# Swapping side chains on a thioredoxin nanobody

The target is thioredoxin from Alistipes: MKDFDKIIWRDAVTLADFFATWCGPCQAMVPVIDRFQTEMNGRADVYRIDVDDPDMLEIVRRYNISSVPTLVIFRRGEVLWRRSGLIGYRELREAFDTIEQREHAVHH

The starting binder is a nanobody, numbered sequentially along its chain: QVQLVESGGALVQPGGSLRLSCAASGFTLSNYPQRWYRQAPGKEREWVAGMSASGRFKSYEDSVKGRFTISRDDARNTVYLQMNSLKPEDTAVYYCNVQRGRDYWGQGTQVTVSS

The predicted pose of the binder on its target:
Amino acid sequence: MKDFDKIIWRDAVTLADFFATWCGPCQAMVPVIDRFQTEMNGRADVYRIDVDDPDMLEIVRRYNISSVPTLVIFRRGEVLWRRSGLIGYRELREAFDTIEQREHAVHH
Amino acid sequence: QVQLVESGGALVQPGGSLRLSCAASGFTLSNYPQRWYRQAPGKEREWVAGMSASGRFKSYEDSVKGRFTISRDDARNTVYLQMNSLKPEDTAVYYCNVQRGRDYWGQGTQVTVSS
């Protein structure tokens, strides 16, 4: 939990996958997230949060996670993007590319 | 002995509503996540809805979102599936499921949506 706060405050982009083990669509997201992590090759960090983990309760409440799966992209402590529900790799990649381009323009 | 017993399946008209029940015995239902599945003739069993042990999180298959609601009555050790705006494609045998070391299934309850 405390380590998660340190992770999202970095300059690196973090994709957080809020999931539950009993959630059918969450299982379908696994290959999408794995592909994303592989294709990013270090350009983004991927972090998976089990919403039933008591240590994650504060984070789940802070960011108003009310459904699973929920994906959130963080950088420098800010939520840059979020999406609830099952999505495909193309949609996730397009969202990331748009965010990365926008963050590059803002911070130059 | 661990047992799950579904009930409440019926024949209903399109647009109708139905509440399924799954009574658990031999264990405390709220210690484990609960799931509802369904299986139409000639099709594989598919996940419909799930709820965390705490009841804080619920999740639904896209085709039932906004129409179905999972809930639980801890005093009765029973999980429910409220089904509204029923459609012919909801016709299936509905099963409740709990994973407690292994998967436990009820016997299923038939829901038929037909005019």
């Amino acid at each position: 939990m405390k380590d998660f706060d340190k992770i999202i405050w970095r300059d690196a982009v973090t994709l957080a996958d809020f999931f539950a083990t009993w959630c059918g669509p969450c299982q379908a997201m696994v290959p999408v997230i794995d592909r994303f992590q592989t294709e990013m090759n270090g350009r983004a960090d991927v972090y998976r949060i089990d919403v039933d983990d008591p240590d994650m309760l504060e984070i789940v409440r802070r960011y108003n996670i009310s459904s699973v799966p929920t994906l959130v992209i963080f950088r420098r402590g800010e939520v840059l993007w979020r999406r609830s529900g099952l999505i495909g790799y193309r949609e996730l990649r397009e969202a990331f590319d748009t965010i990365e381009q926008r963050e590059h323009a803002v911070h130059h | 002995q661990v047992q799950l017993v579904e009930s409440g399946g019926a024949l209903v008209q399109p647009g109708g509503s139905l509440r399924l029940s799954c009574a658990a015995s031999g264990f405390t239902l709220s210690n484990y996540p609960q799931r509802w599945y369904r299986q139409a003739p000639g099709k594989e069993r598919e996940w419909v809805a799930g709820m965390s042990a705490s009841g804080r999180f619920k999740s639904y298959e896209d085709s039932v979102k906004g129409r179905f609601t999972i809930s639980r009555d801890d005093a009765r050790n029973t999980v429910y599936l409220q089904m509204n705006s029923l459609k012919p494609e909801d016709t299936a045998v509905y099963y409740c499921n709990v994973q407690r070391g292994r998967d436990y299934w009820g016997q299923g309850t038939q829901v038929t949506v037909s005019s």

The structures here are modelled, so read every binding effect as a prediction, not a measurement.

## 1. Positions 52 and 56

Problem: Can the binder swap serine 52 to alanine and arginine 56 to glutamate without losing predicted affinity?

Solution: No, predicted affinity drops sharply. In the binder's CDR2 loop, Ser52 rests against target Trp22, and Arg56 sits near target Arg61. Glutamate should relieve that repulsion, yet the model cannot place this variant reliably. Either swap could be responsible.

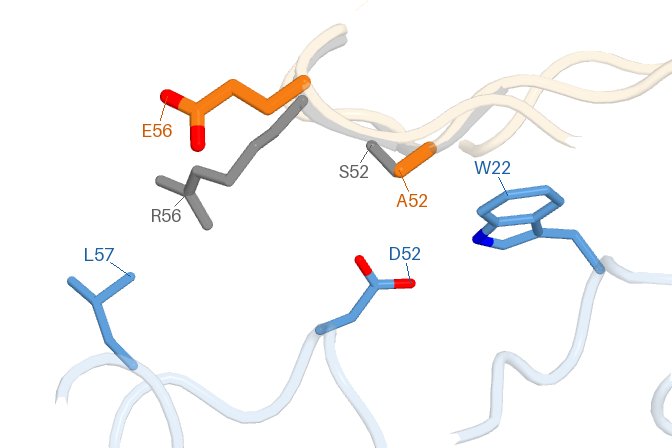
Alanine 52 and glutamate 56 on the earlier pose near target Trp22, Asp52 and Leu57, with old side chains gray, new ones orange and target residues blue. The close-ups each come from a single predicted structure, whose polar contacts are dashed; a bond that most other predictions lack is treated as absent in the text.

## 2. Positions 56 and 59

Problem: Is the variant with arginine 56 to methionine and serine 59 to glutamate predicted to bind better?

Solution: No, it is predicted to be far worse. Binder Ser59, also in CDR2, touches target Trp22 and hydrogen bonds to the backbone of target Val68. Glutamate may fit that site poorly, but its effect cannot be separated from the methionine's.

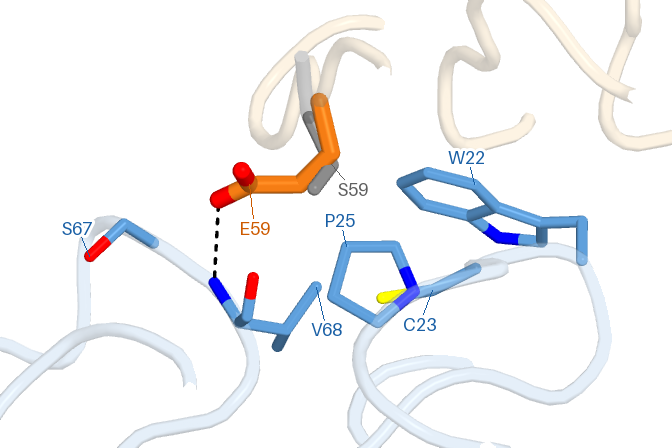
Serine 59 to glutamate, with target Trp22, Ser67 and Val68.

## 3. Position 57

Problem: Does phenylalanine 57 to tyrosine make a better predicted binder?

Solution: No, a much worse one. Phe57 in CDR2 nestles among target Trp22, Val51, Val60, Ile65 and Ser66. This patch is mostly hydrophobic, so tyrosine's extra hydroxyl may lack room or a hydrogen-bonding partner.

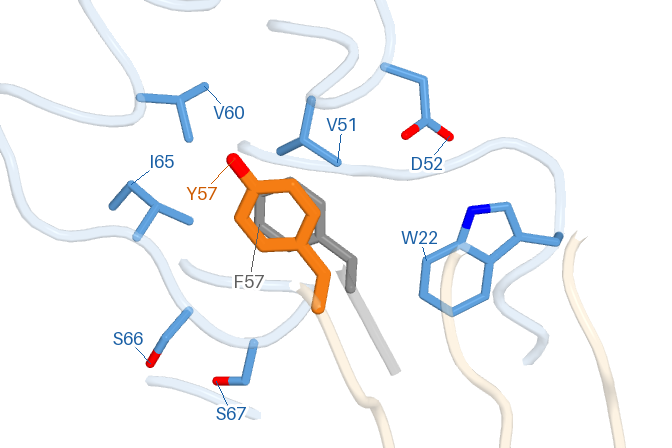
Phenylalanine 57 to tyrosine, with target Trp22, Val51, Val60 and Ile65.

## 4. Position 52

Problem: In the model, does serine 52 to lysine tighten or loosen the complex?

Solution: It loosens the modelled complex greatly, leaving no dependable arrangement. A long, charged side chain probably cannot fit where the small serine meets target Trp22.

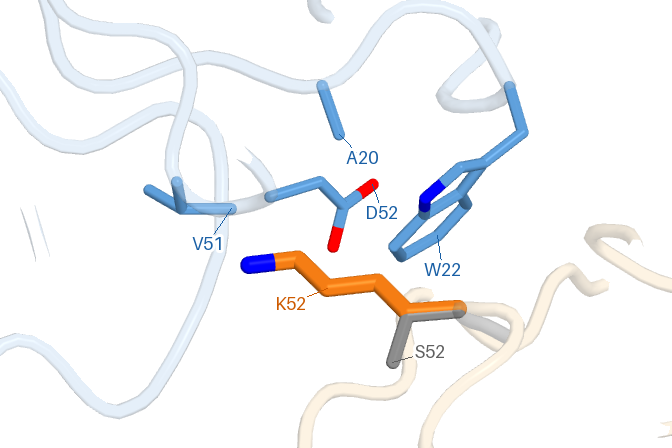
Serine 52 to lysine on the earlier pose, near target Trp22 and Asp52.

## 5. Positions 57 and 59

Problem: Are phenylalanine 57 to tyrosine and serine 59 to aspartate tolerated together without loss of predicted affinity?

Solution: No, the predicted loss is large. The tyrosine already does comparable damage alone, so we learn little about aspartate, though it cannot donate a hydrogen bond to target Val68 as serine can.

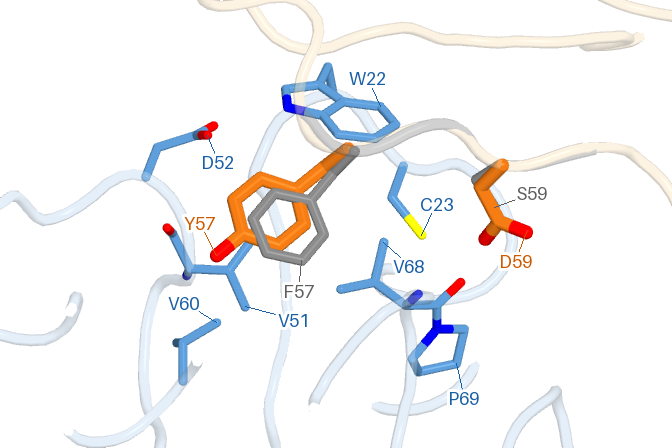
Tyrosine 57 and aspartate 59 on the earlier pose, among target Trp22, Val60 and Val68.

## 6. Position 59

Problem: Is the serine 59 to arginine variant predicted to be the better binder?

Solution: No, it is predicted to be much worse. Ser59 now changes alone, and the model finds no convincing fit. Together with the acidic variants, this suggests that a short, neutral side chain best reaches the target's Val68 backbone.

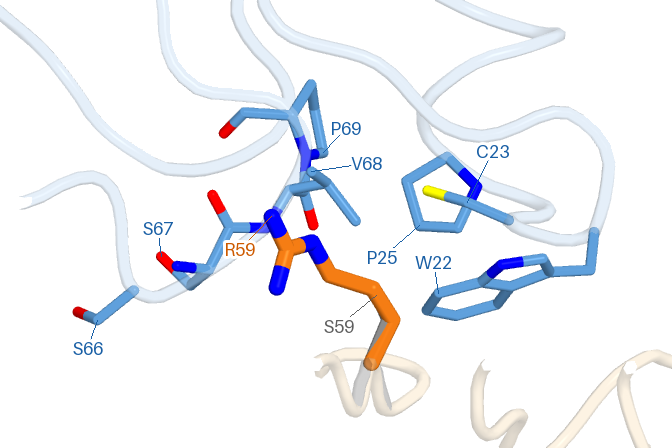
Serine 59 to arginine on the earlier pose, near target Trp22 and Val68.

## 7. Position 35

Problem: Does arginine 35 to valine improve this binder in the model?

Solution: Yes, it does. Arg35 in CDR1 presses against target Trp22, whereas valine only grazes it, and binder Ser59 gains contact with target Val68. Removing a bulky charge may let the surfaces settle together. This variant becomes the best design so far.

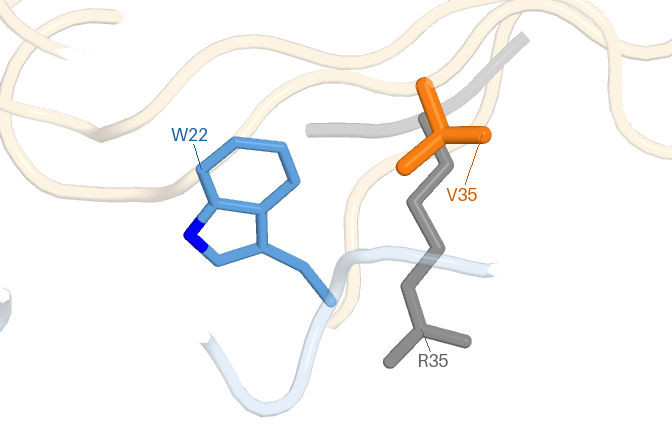
Arginine 35 to valine, beside target Trp22.

## 8. Position 58

Problem: Does lysine 58 to methionine tighten or loosen the computed complex?

Solution: Neither, the modelled complex is about as stable. Both residues hydrogen bond from the CDR2 backbone to the backbone of target Val68, which likely makes the side chain unimportant. Lys58 stays.

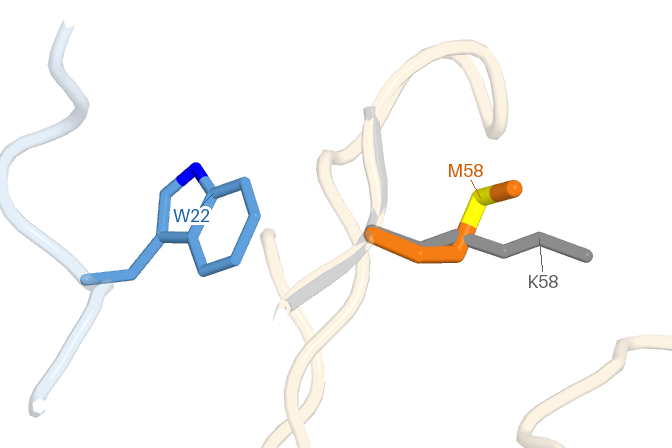
Lysine 58 to methionine, with target Trp22.

## 9. Position 52

Problem: Is serine 52 to isoleucine tolerated without loss of predicted affinity?

Solution: No, predicted affinity falls steeply. A hydrophobic group might seem a natural neighbor for target Trp22, but isoleucine fails as lysine does. Limited space or a need for serine's hydroxyl could explain both.

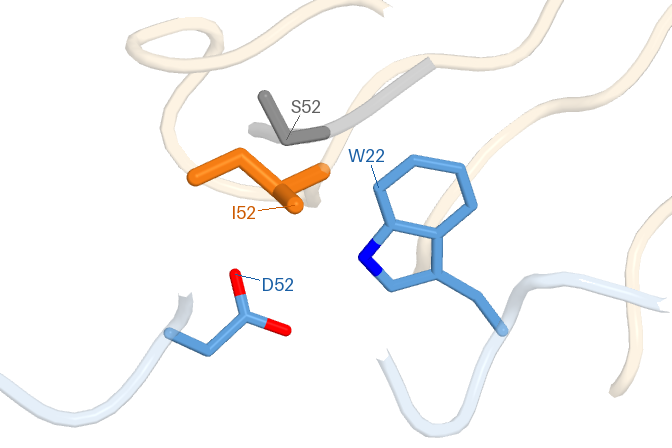
Serine 52 to isoleucine, near target Trp22 and Asp52.

## 10. Position 50

Problem: Is the glycine 50 to serine variant predicted to bind better?

Solution: No, it is predicted to be far worse. Gly50 in CDR2 only brushes target Trp22, but having no side chain may be what leaves room for that ring.

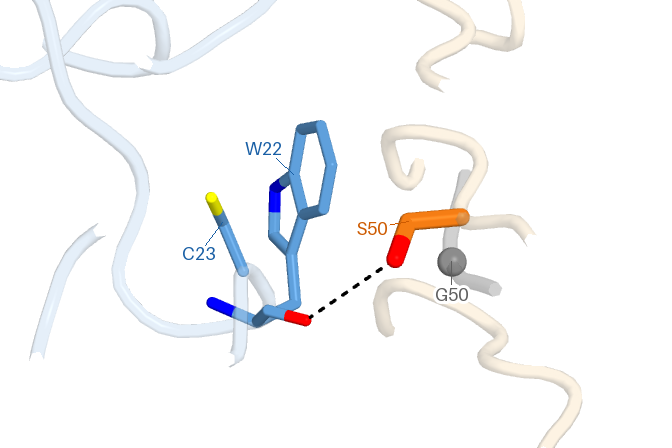
Glycine 50 to serine, beside target Trp22 and Cys23.

## 11. Position 50

Problem: Does glycine 50 to isoleucine make a better predicted binder?

Solution: No, a far worse one, with no reliable placement on the target. Polar and hydrophobic replacements both fail, which points to crowding near target Trp22.

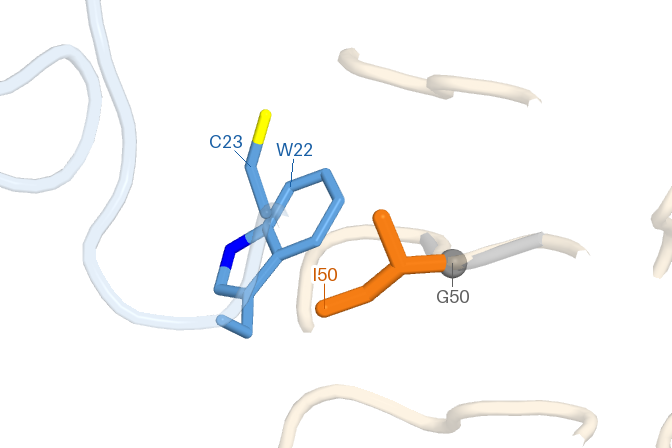
Glycine 50 to isoleucine on the earlier pose, beside target Trp22 and Cys23.

## 12. Position 33

Problem: In the model, does proline 33 to isoleucine tighten or loosen the complex?

Solution: It loosens the modelled complex, though less drastically than the swaps at position 50. Pro33 in CDR1 lies against target Trp22. Isoleucine's branched shape may suit that ring poorly, but its placement is too uncertain to tell.

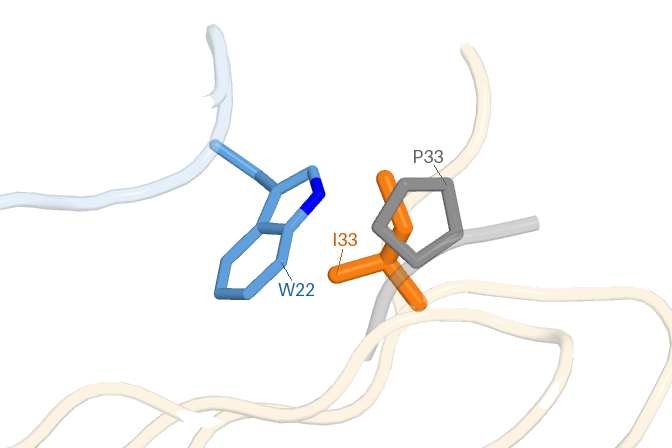
Proline 33 to isoleucine, beside target Trp22.

## 13. Positions 52 and 56

Problem: Can the binder take serine 52 to proline and arginine 56 to histidine without losing predicted affinity?

Solution: No, it loses a great deal in the model. Histidine should ease the repulsion from target Arg61, while proline removes the hydroxyl beside target Trp22 and constrains the loop. Earlier variants make position 52 the suspect, but neither swap is isolated.

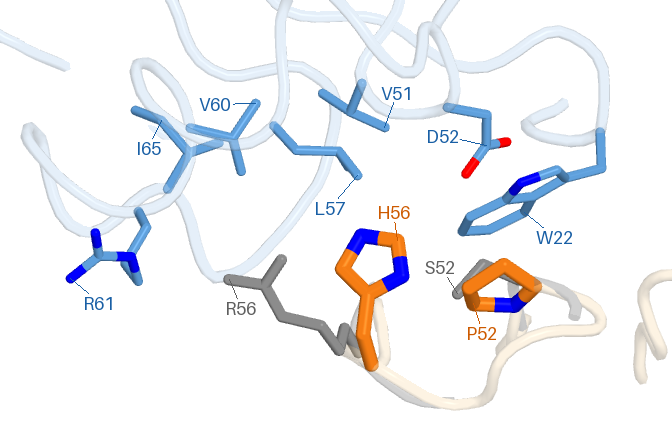
Proline 52 and histidine 56, with target Trp22 and Arg61.

## 14. Positions 33 and 57

Problem: Is the variant with proline 33 to tyrosine and phenylalanine 57 to leucine predicted to be the better binder?

Solution: Yes, it is predicted to be far better. Tyr33 keeps the contact with target Trp22 and also reaches target Asp52. Leu57 gives up target Val60 and gains Ser67, while retaining Trp22, Val51, Ile65 and Ser66. Binder Lys58 adds a backbone hydrogen bond to target Ser66.

The smaller leucine may let CDR2 lie closer while tyrosine broadens the contact, but the credit belongs to the pair. Both swaps join Val35 in the best design so far.

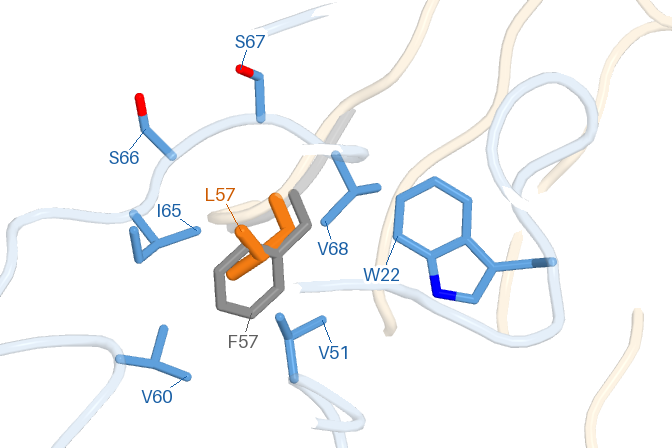
Phenylalanine 57 to leucine, among target Trp22, Val51, Ile65, Ser66 and Ser67.

## 15. Position 35

Problem: Does valine 35 to arginine now make a better predicted binder?

Solution: No, a much worse one. The starting design accommodates arginine against target Trp22, but this one no longer docks convincingly. With Tyr33 and Leu57 present, there may be less room for it. Val35 stays.

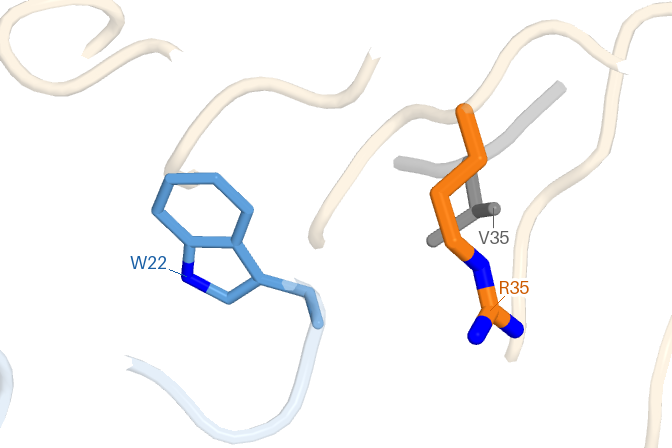
Valine 35 to arginine, beside target Trp22.

## 16. Position 50

Problem: Does glycine 50 to asparagine tighten or loosen the computed complex?

Solution: It loosens the modelled complex severely. Even with the changed surroundings, adding a side chain next to target Trp22 appears to obstruct the fit.

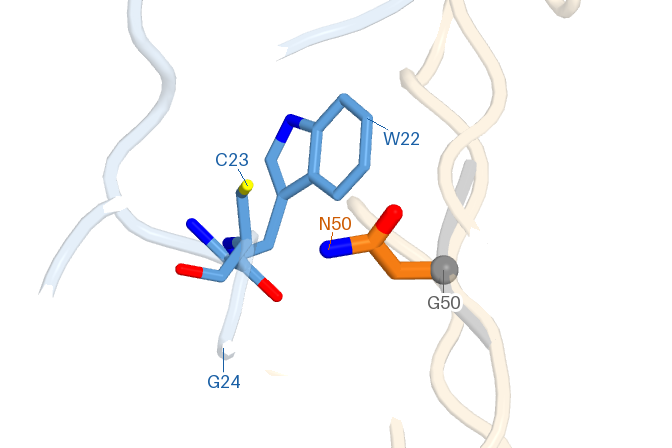
Glycine 50 to asparagine on the earlier pose, near target Trp22, Cys23 and Gly24.

## 17. Position 58

Problem: Is lysine 58 to tyrosine tolerated without loss of predicted affinity?

Solution: Yes, predicted affinity is essentially unchanged. Tyrosine keeps the backbone bonds to target Ser66 and Val68, adds a hydrogen bond to Ser66, and leans on Ser66 and Ser67. The new contacts bring no clear gain, for reasons the model does not reveal, and Lys58 stays.

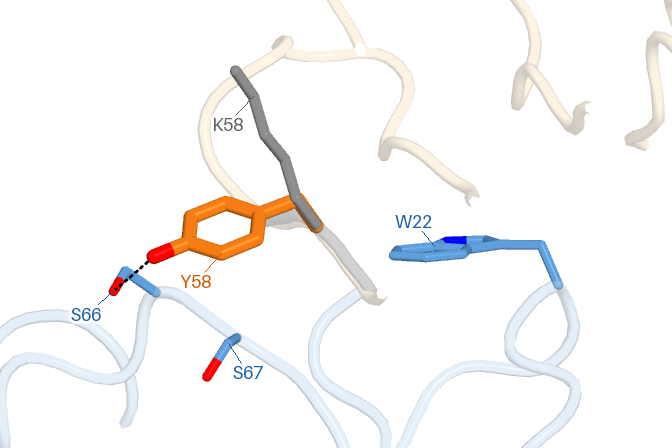
Lysine 58 to tyrosine, with target Trp22, Ser66 and Ser67.

## What this target wants

The best design overall is variant 14, carrying Tyr33, Val35 and Leu57: QVQLVESGGALVQPGGSLRLSCAASGFTLSNYYQVWYRQAPGKEREWVAGMSASGRLKSYEDSVKGRFTISRDDARNTVYLQMNSLKPEDTAVYYCNVQRGRDYWGQGTQVTVSS

It is predicted to bind far better than the start, with moderate confidence in its modelled interface.

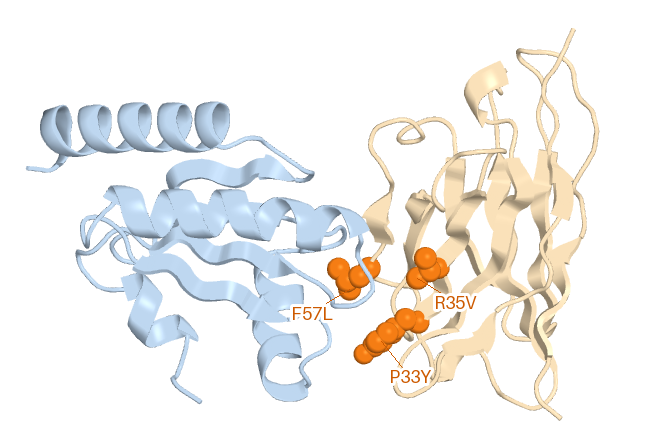
The final complex, with the target pale blue, the binder pale orange and the changed side chains as orange spheres.

The predictions favor a close fit around target Trp22. On the binder, that means tyrosine at 33 paired with leucine at 57, a compact valine at 35, glycine at 50 and serine at 52. Framework Trp47, never varied, hydrogen bonds to the target's Trp22 backbone and covers Cys23, Gly24 and Pro25.

Along target Ser66 to Val68, the predictions favor backbone hydrogen bonding, supplied by binder Ser59 and the main chain of position 58, where lysine, methionine and tyrosine perform similarly. They disfavor any tested side chain at 50, bulk at 52, charge at 59, arginine at 35, isoleucine at 33 and tyrosine at 57. Binder Arg56 never changes alone, so whether relieving its repulsion from target Arg61 would help remains open.